# Designing a minibinder against MraZ

The target is the transcriptional regulator MraZ from Calditrichota.

Target sequence: MVLQDFAGEFTCQLDNKNRVSIPSGIRKMFLPEAQNTIVFVPGFEMKNVYAYPLNEWQKLTKKLRALNPLDDDAREFVRQFVGVAHYATMDGQGRVMIPDRILSMAGINKEDREMLLIGTLEKFEIWNPKVYEEHRSGKSLTELARLMQQKSSIFDNSE

Starting binder: DDDEEEERREEMLWRIRWAALSAAFYLILMLDDDGDNGGDAASAIIKMAIKMVKAAEAEVEKELQ

Computed backbone of the complex, before any changes:
Amino acid sequence: MVLQDFAGEFTCQLDNKNRVSIPSGIRKMFLPEAQNTIVFVPGFEMKNVYAYPLNEWQKLTKKLRALNPLDDDAREFVRQFVGVAHYATMDGQGRVMIPDRILSMAGINKEDREMLLIGTLEKFEIWNPKVYEEHRSGKSLTELARLMQQKSSIFDNSE
Amino acid sequence: DDDEEEERREEMLWRIRWAALSAAFYLILMLDDDGDNGGDAASAIIKMAIKMVKAAEAEVEKELQ
């Protein structure tokens, strides 16, 4: 009945200890059932990171728990998909530490520590702002059609 | 150079694998929750995803040779 309903875009800075303060617009939507815990997984295209409150992650993986444990493919799937996940609990100041492994999936490194957090209903996403801007500008249907038509000229310009 | 090429190959293979696994996960999420048959459908989706990953990885290996 009551939902964690994340929305909005927030710019955040990763400190030198790889911690980020979760914006109040996101933090206030966490239910007690999430236990102030965030589960990070790579995004679909590995250009961002998905961040689920713990209780939402548990709902999503419920069907994975129902898979036949004697099925080799099911065990391998869970290992490969769930085994990548990272759990982090917010401290008393609403900060989480994100390991380098997860940050690299979002294209965030020592030189580019700015992050864009985007609410997407049951989860939020972590993006490198530069990657996000490229993603947005490349998504128009017209641009996709033109890119397919001009594929070779683009590669010539890039190198 | 050989090390840099191997890293790019590994990254490309990892991206393909993750895309297929993620797609399977989201398809499983779209299944109805109202029956025991959900496990069978999820298993079928996983098997399809694994086959797709293997086929795509083989294609990448050919292109990078």
């Amino acid at each position: 009945m009551v939902l964690q309903d994340f929305a909005g875009e927030f710019t955040c800075q990763l400190d030198n200890k790889n911690r980020v303060s979760i914006p109040s617009g996101i933090r206030k939507m966490f239910l007690p059932e999430a236990q102030n815990t965030i589960v990070f997984v790579p995004g679909f295209e590995m250009k961002n990171v998905y961040a689920y409150p713990l209780n939402e992650w548990q709902k999503l993986t419920k069907k994975l728990r129902a898979l036949n444990p004697l099925d080799d493919d099911a065990r391998e799937f869970v290992r490969q998909f769930v085994g990548v996940a990272h759990y982090a609990t917010m401290d008393g100041q609403g900060r989480v530490m994100i390991p380098d492994r997860i940050l690299s999936m979002a294209g965030i490194n020592k030189e580019d520590r700015e992050m864009l957090l985007i609410g997407t209903l049951e989860k939020f996403e972590i993006w490198n702002p530069k990657v996000y801007e490229e993603h947005r500008s490349g998504k128009s249907l017209t641009e996709l059609a033109r890119l397919m038509q001009q594929k070779s000229s683009i590669f010539d310009n890039s190198e | 150079d050989d090390d840099e090429e191997e890293e790019r190959r590994e990254e490309m293979l990892w991206r393909i694998r993750w895309a297929a696994l993620s797609a399977a996960f989201y398809l499983i999420l779209m299944l109805d929750d109202d029956g025991d048959n959900g496990g069978d459908a999820a298993s079928a989706i996983i098997k399809m995803a694994i086959k797709m990953v293997k086929a795509a990885e083989a294609e990448v290996e050919k292109e990078l040779q």

Every structure and outcome here comes from prediction, and no affinity has been measured.

## Mutant 1

With leucine in place of the binder's Ala19, histidine in place of Leu21 and threonine in place of Asp33, binding is predicted to be looser than the baseline, our starting design. Originally, Leu21 lies against target Phe77 and Gln80, Asp33 pairs with target Lys63, and Ala19 grazes target Phe44. The mutant cannot be placed reliably, so we have no new contacts to read. Adding polarity beside an aromatic ring and removing a salt bridge are both plausible costs.

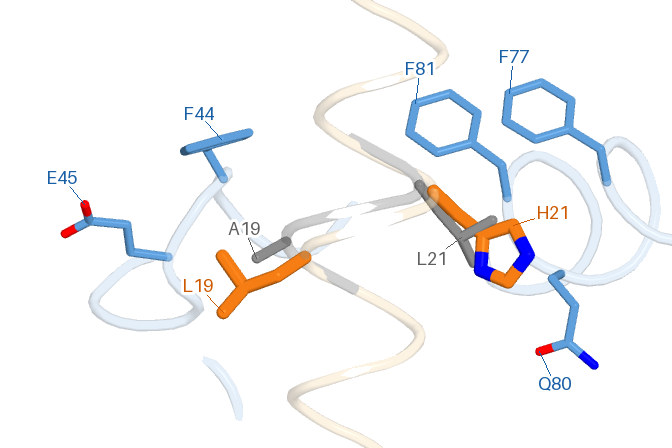
His21 and Leu19 near target Phe44, Phe77 and Gln80, with old side chains gray, new ones orange and target residues blue. These views use one predicted model apiece and draw its polar contacts as dashes; the discussion ignores those that don't recur across predictions.

## Mutant 2

The predicted outcome for lysine in place of Trp14, valine in place of Ala24 and asparagine in place of Ser43 is a loss against the baseline. Trp14 normally covers target Met46 and Val84, Ala24 meets target Phe77, and Ser43 hydrogen-bonds to target Asp71. Again the binder's position is uncertain. A charge on a greasy surface could hurt, as could a branched side chain in alanine's space, but we cannot separate the swaps.

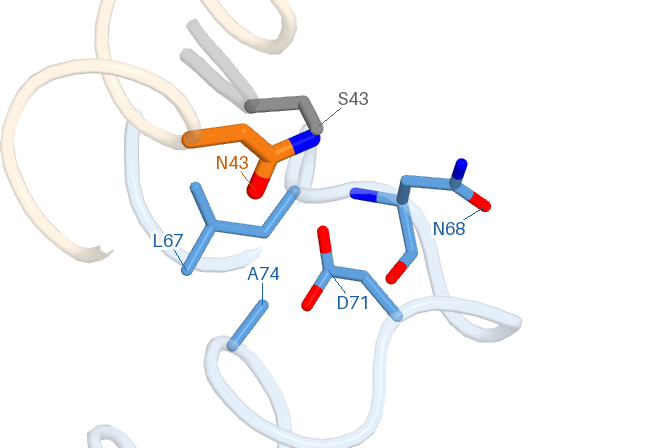
The swap of Ser43 to asparagine, with target Leu67, Asn68, Asp71 and Ala74.

## Mutant 3

With glutamate in place of Ala19 and alanine in place of Leu21, the complex is expected to weaken sharply. No dependable arrangement emerges. Alanine probably cannot cover target Phe77 and Gln80 as leucine does, and glutamate puts a charge near target Phe44. This loss and mutant 1 both alter positions 19 and 21, so either could be responsible.

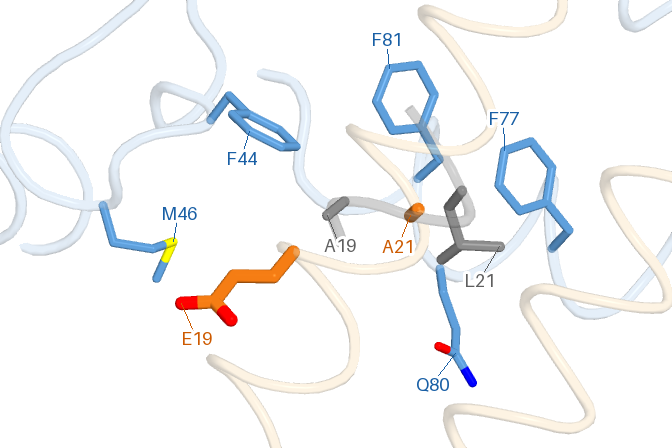
Ala21 and Glu19, with target Phe44, Met46, Phe77 and Gln80.

## Mutant 4

The variant with lysine in place of Arg15 and methionine in place of Leu29 is predicted to be roughly affinity-neutral. Lys15 still rests on target Met46, though arginine's hydrogen bond to the backbone of target Glu45 is gone. Met29 takes over leucine's contact with target Leu60, and binder Phe25 adds one with target Trp57. Both swaps conserve side-chain character, which may be why they are tolerated. The baseline stands.

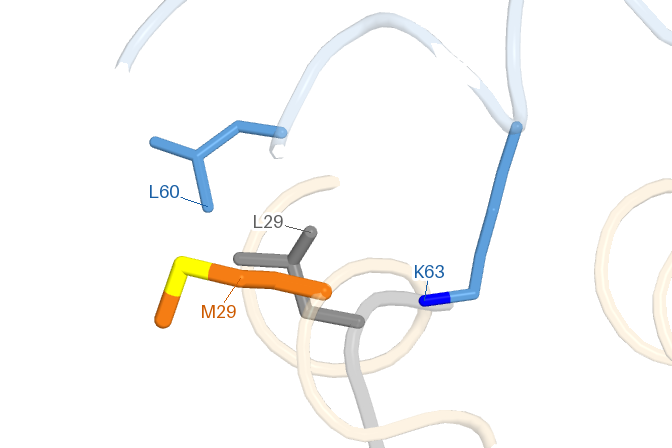
The swap of Leu29 to methionine, with target Leu60 and Lys63.

## Mutant 5

For glutamine in place of Tyr26 and leucine in place of Ser43, the prediction is improved binding. Gln26 keeps the contact with target Phe44. On the second helix, Leu43 gives up serine's hydrogen bond to target Asp71 and instead nestles against Asp71 and Ala74. Binder Trp14 also reaches target Pro42 and binder Lys47 meets target Asp73, while Arg15 loses its bond to target Glu45. Burying more surface may be worth more than an exposed hydrogen bond, though neither swap is tested alone. Both enter the baseline.

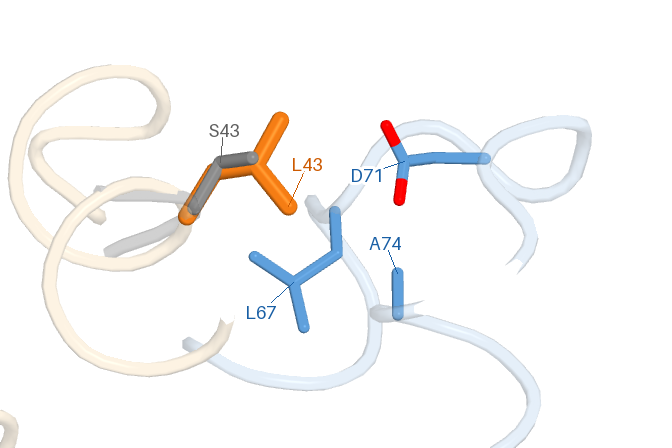
The swap of Ser43 to leucine, with target Leu67, Asp71 and Ala74.

## Mutant 6

Alanine in place of Trp14, aspartate in place of Asn37 and arginine in place of Lys47 probably make a looser binder than the baseline. Ala14 loses tryptophan's contact with target Pro42 and only brushes Met46. Arg47 pairs with target Asp71 and Asp73, as lysine does in this comparison, and position 37 makes no lasting contact either way. Binder Phe25 trades target Leu64 for Tyr52 and Trp57, and binder Trp18 gains target Val41. The first helix may be sitting differently, but no single swap can be blamed.

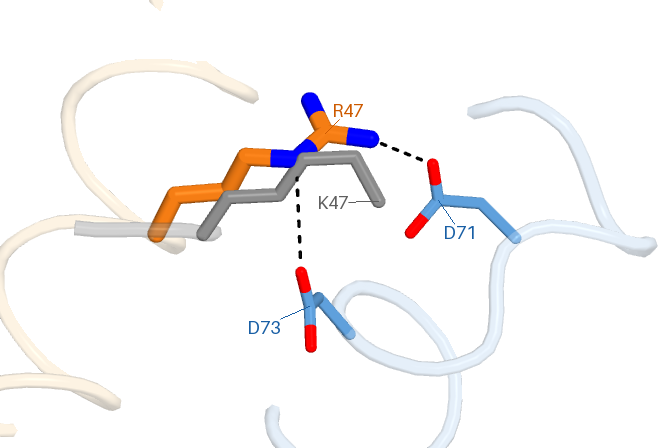
The swap of Lys47 to arginine, with target Asp71 and Asp73.

## Mutant 7

The computed outcome for leucine in place of Ile50 is a gain over the baseline. Both side chains lie against target Asp73 and Glu76, so the contacts do not explain it. Leucine branches farther from the backbone and favors a helix more than isoleucine, which might improve the fit or steady the second helix. This swap earns the credit on its own and is carried forward.

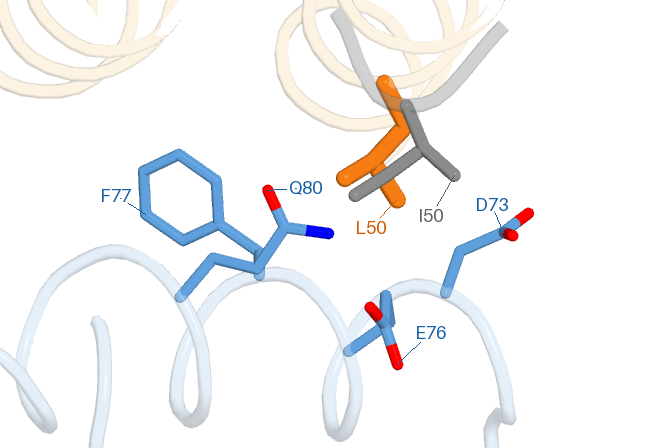
The swap of Ile50 to leucine, with target Asp73, Glu76, Phe77 and Gln80.

## Mutant 8

With methionine in place of Trp18 and valine in place of Ala42, the modelled complex weakens. Trp18 sits among target Pro42, Met46, Phe81 and Val84 and hydrogen-bonds to the backbone at Pro42 and Gly43. Methionine keeps only the packing with Pro42 and Met46, having neither the broad ring nor its NH donor. Binder Val42 gains firmer contact with target Leu67, and binder Arg15 and Ser22 find backbone hydrogen bonds, but Trp14, Ala24 and Phe25 shed contacts. Losing the indole is the likelier cause.

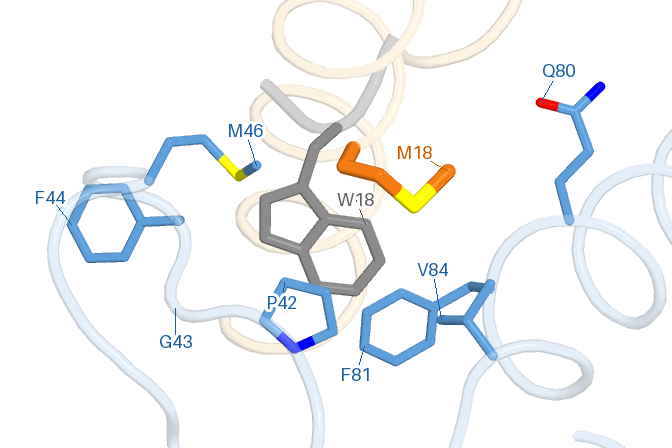
The swap of Trp18 to methionine, with target Pro42, Gly43, Met46, Phe81 and Val84.

## Mutant 9

Proline in place of Val53 is predicted to be an affinity-reducing change. Neither residue touches the target consistently, yet binder Trp14 loses target Pro42, and binder Phe25 and Gln26 both leave target Phe44. Proline lacks the backbone NH that a helix needs, so I suspect it distorts the second helix and, through it, the seating of the first.

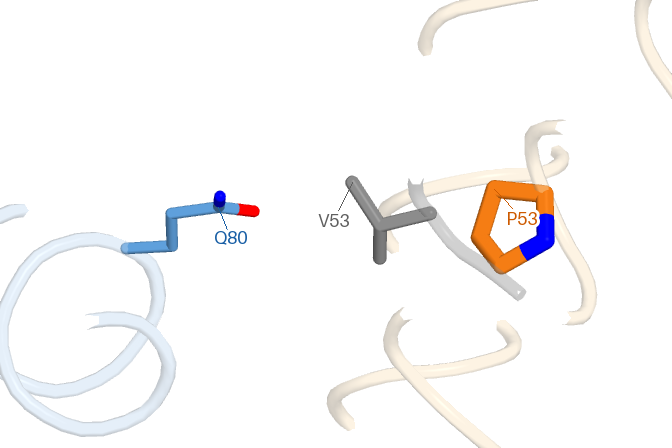
The swap of Val53 to proline, with target Gln80.

## Mutant 10

For isoleucine in place of Arg15, leucine in place of Phe25 and tyrosine in place of Leu43, the prediction is much weaker binding. Phe25 spans target Phe44, Leu60, Leu64 and Phe81, whereas leucine reaches only Leu60 and Phe81. Ile15 stays on target Met46. Tyr43 keeps target Asp71, trades Ala74 for Leu67 and hydrogen-bonds to the Asn68 backbone, while binder Ile28 loses its backbone bond to target Lys63. An underfilled hydrophobic pocket at position 25 is a reasonable suspect, though the other swaps may contribute.

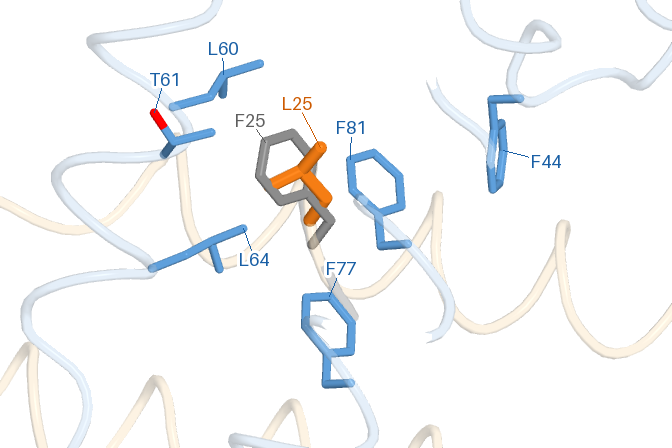
The swap of Phe25 to leucine, with target Phe44, Leu60, Leu64 and Phe81.

## Mutant 11

Glutamine in place of Gly39 and arginine in place of Lys47 probably make a tighter binder than the baseline. Here lysine pairs only with target Asp73, while arginine's broad guanidinium group bridges Asp71 and Asp73. Gln39 skims target Ala66 and Leu67, and may steady the helix better than flexible glycine. The gain comes despite binder Ile28 losing its backbone bond to target Lys63 and Ile46 leaving target Leu67. Arg47 also appears in the losing mutant 6, so it guarantees nothing by itself. Both swaps are kept.

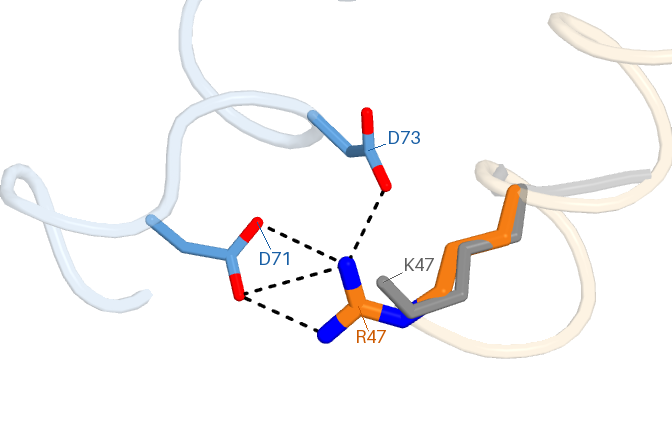
Arginine in place of Lys47, with target Asp71 and Asp73.

## Mutant 12

The predicted outcome for methionine in place of Ala19 and glutamine in place of Leu27 is about a wash. Met19 turns a glancing contact with target Met46 into real packing, and position 27 stays clear of the target. The extra contact brings no evident benefit, and the baseline is unchanged.

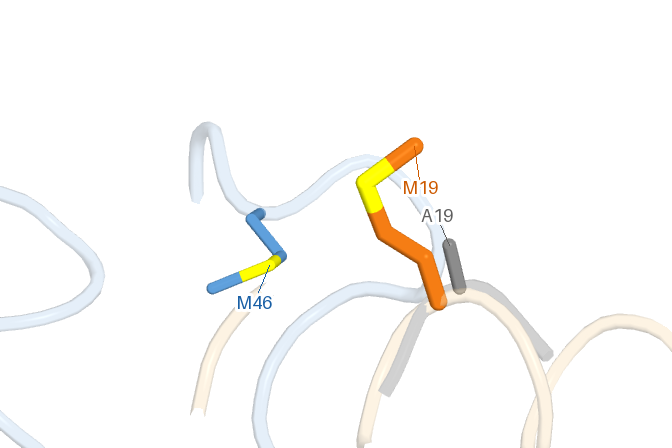
The swap of Ala19 to methionine, with target Met46.

## Mutant 13

With methionine in place of Leu21, glutamine in place of Ile28 and histidine in place of Leu50, the complex is expected to weaken greatly. In the baseline, Leu21 lies on target Phe77, Gln80 and Phe81, Ile28 on Lys63, and Leu50 on Asp73 and Glu76. The mutant's placement is too uncertain to interpret. Making positions 28 and 50 polar while making 21 more flexible may erode the packing of both helices.

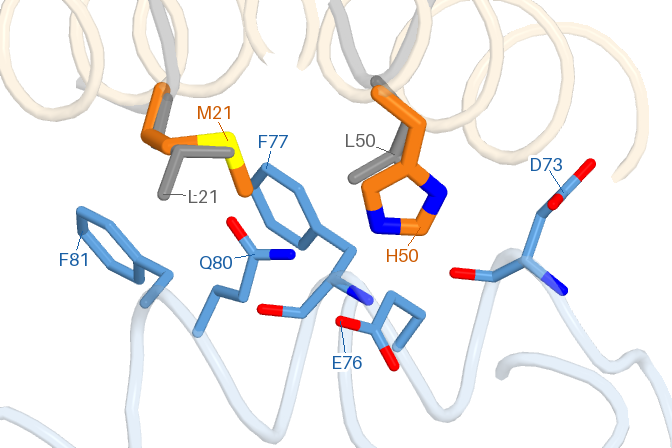
His50 and Met21 laid onto the earlier design's pose, with target Asp73, Glu76, Phe77 and Phe81.

## Mutant 14

The variant with alanine in place of both Trp14 and Ile16, and glutamine in place of Ala41, is predicted to enhance affinity. Ala14 gives up target Pro42 and Met46 but keeps Met105, while positions 16 and 41 remain off the interface. Binder Glu11 now hydrogen-bonds to target Ser104, Arg15 bonds to the Met105 backbone, and Trp18 reaches Val41. Removing bulk may let this end of the helix settle closer. Since Ala14 is also in the losing mutant 6, any benefit seems to depend on its surroundings. All three swaps join the baseline.

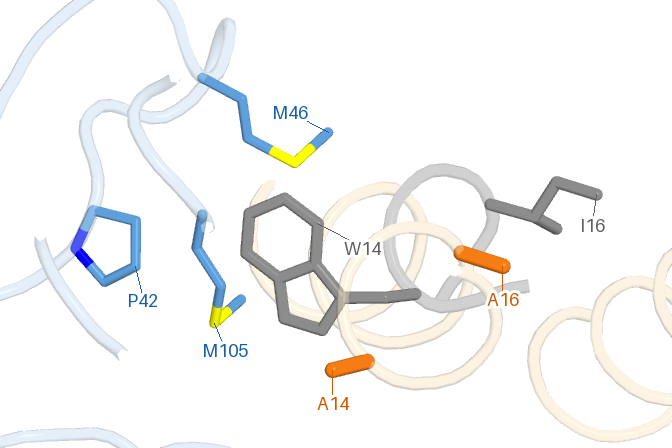
Alanine in place of Trp14 and Ile16, with target Pro42, Met46 and Met105.

## Mutant 15

For methionine in place of both Ala19 and Phe25, the prediction is weaker binding. Met25 keeps target Leu60, Leu64 and Phe81 and adds Phe77, but loses Phe44 and Thr61. Met19 lies on target Phe44 and Glu45, where alanine only brushes Met46. Meanwhile, binder Glu11, Ala14 and Arg15 lose their hold on target Ser104 and Met105. Either the missing ring or the added bulk could be shifting the helix.

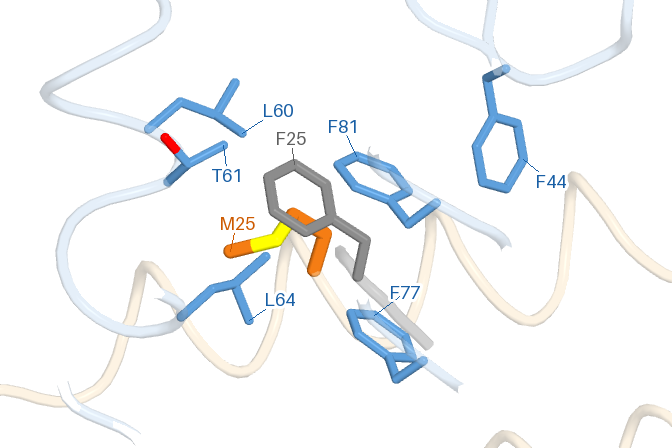
The swap of Phe25 to methionine, with target Phe44, Leu60, Thr61, Leu64 and Phe81.

## Mutant 16

Methionine in place of Ala19 and alanine in place of Gly38 probably give looser binding than the baseline. Position 38 has no stable target contact before or after. Met19 again lies on target Phe44 and Glu45, and the same contacts with Ser104 and Met105 vanish, although binder Leu29 and Asp33 pick up polar links to target Lys63. The repetition points to Met19. Apparently tolerated in mutant 12, it may conflict with the seating gained in mutant 14. The baseline stands.

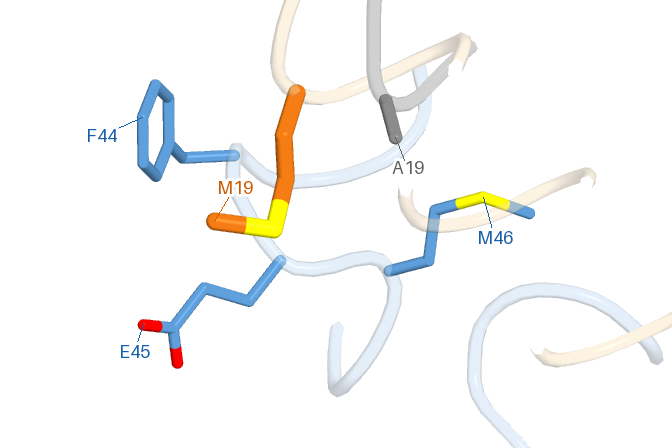
Methionine in place of Ala19, with target Phe44, Glu45 and Met46.

## What MraZ wants from a binder

The best design is mutant 14, which has a confidently modelled interface and is predicted to bind far better than the start. It carries Ala14, Ala16, Gln26, Gln39, Gln41, Leu43, Arg47 and Leu50.

Final binder: DDDEEEERREEMLARARWAALSAAFQLILMLDDDGDNGQDQALAIIRMALKMVKAAEAEVEKELQ

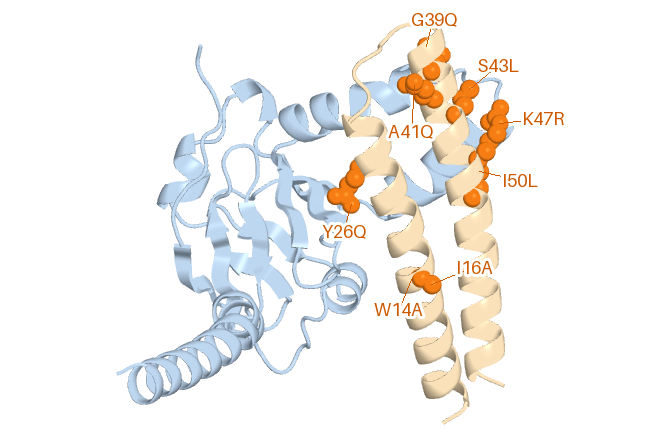
The final complex, with the target pale blue, the binder pale orange and side chains that differ from the start as orange spheres.

The predictions favor a first helix built around two aromatics. Binder Trp18 fills the site around target Pro42, Phe44, Met46, Phe81 and Val84 while hydrogen-bonding to the backbone, and Phe25 spans target Phe44, Leu60, Leu64 and Phe81. Beside them, Leu21, Ala24 and Ile28 cover target Phe77, and Leu29 meets Leu60. Small residues at 14 and 19 appear to let Glu11 and Arg15 reach target Ser104 and Met105. In the binder's loop, the Leu31 backbone and Asp34 engage target Lys63.

On the second helix, the favored design has aliphatic side chains at 43, 46 and 50, with leucine preferred to isoleucine at 50. Arg47 complements target Asp71 and Asp73, and Gln39 hydrogen-bonds to the backbone of target Ala66.

The predictions argue against proline at 53 and, less cleanly because those swaps come in combination, against replacing Trp18, Leu21 or Phe25, or enlarging Ala19 in the final design.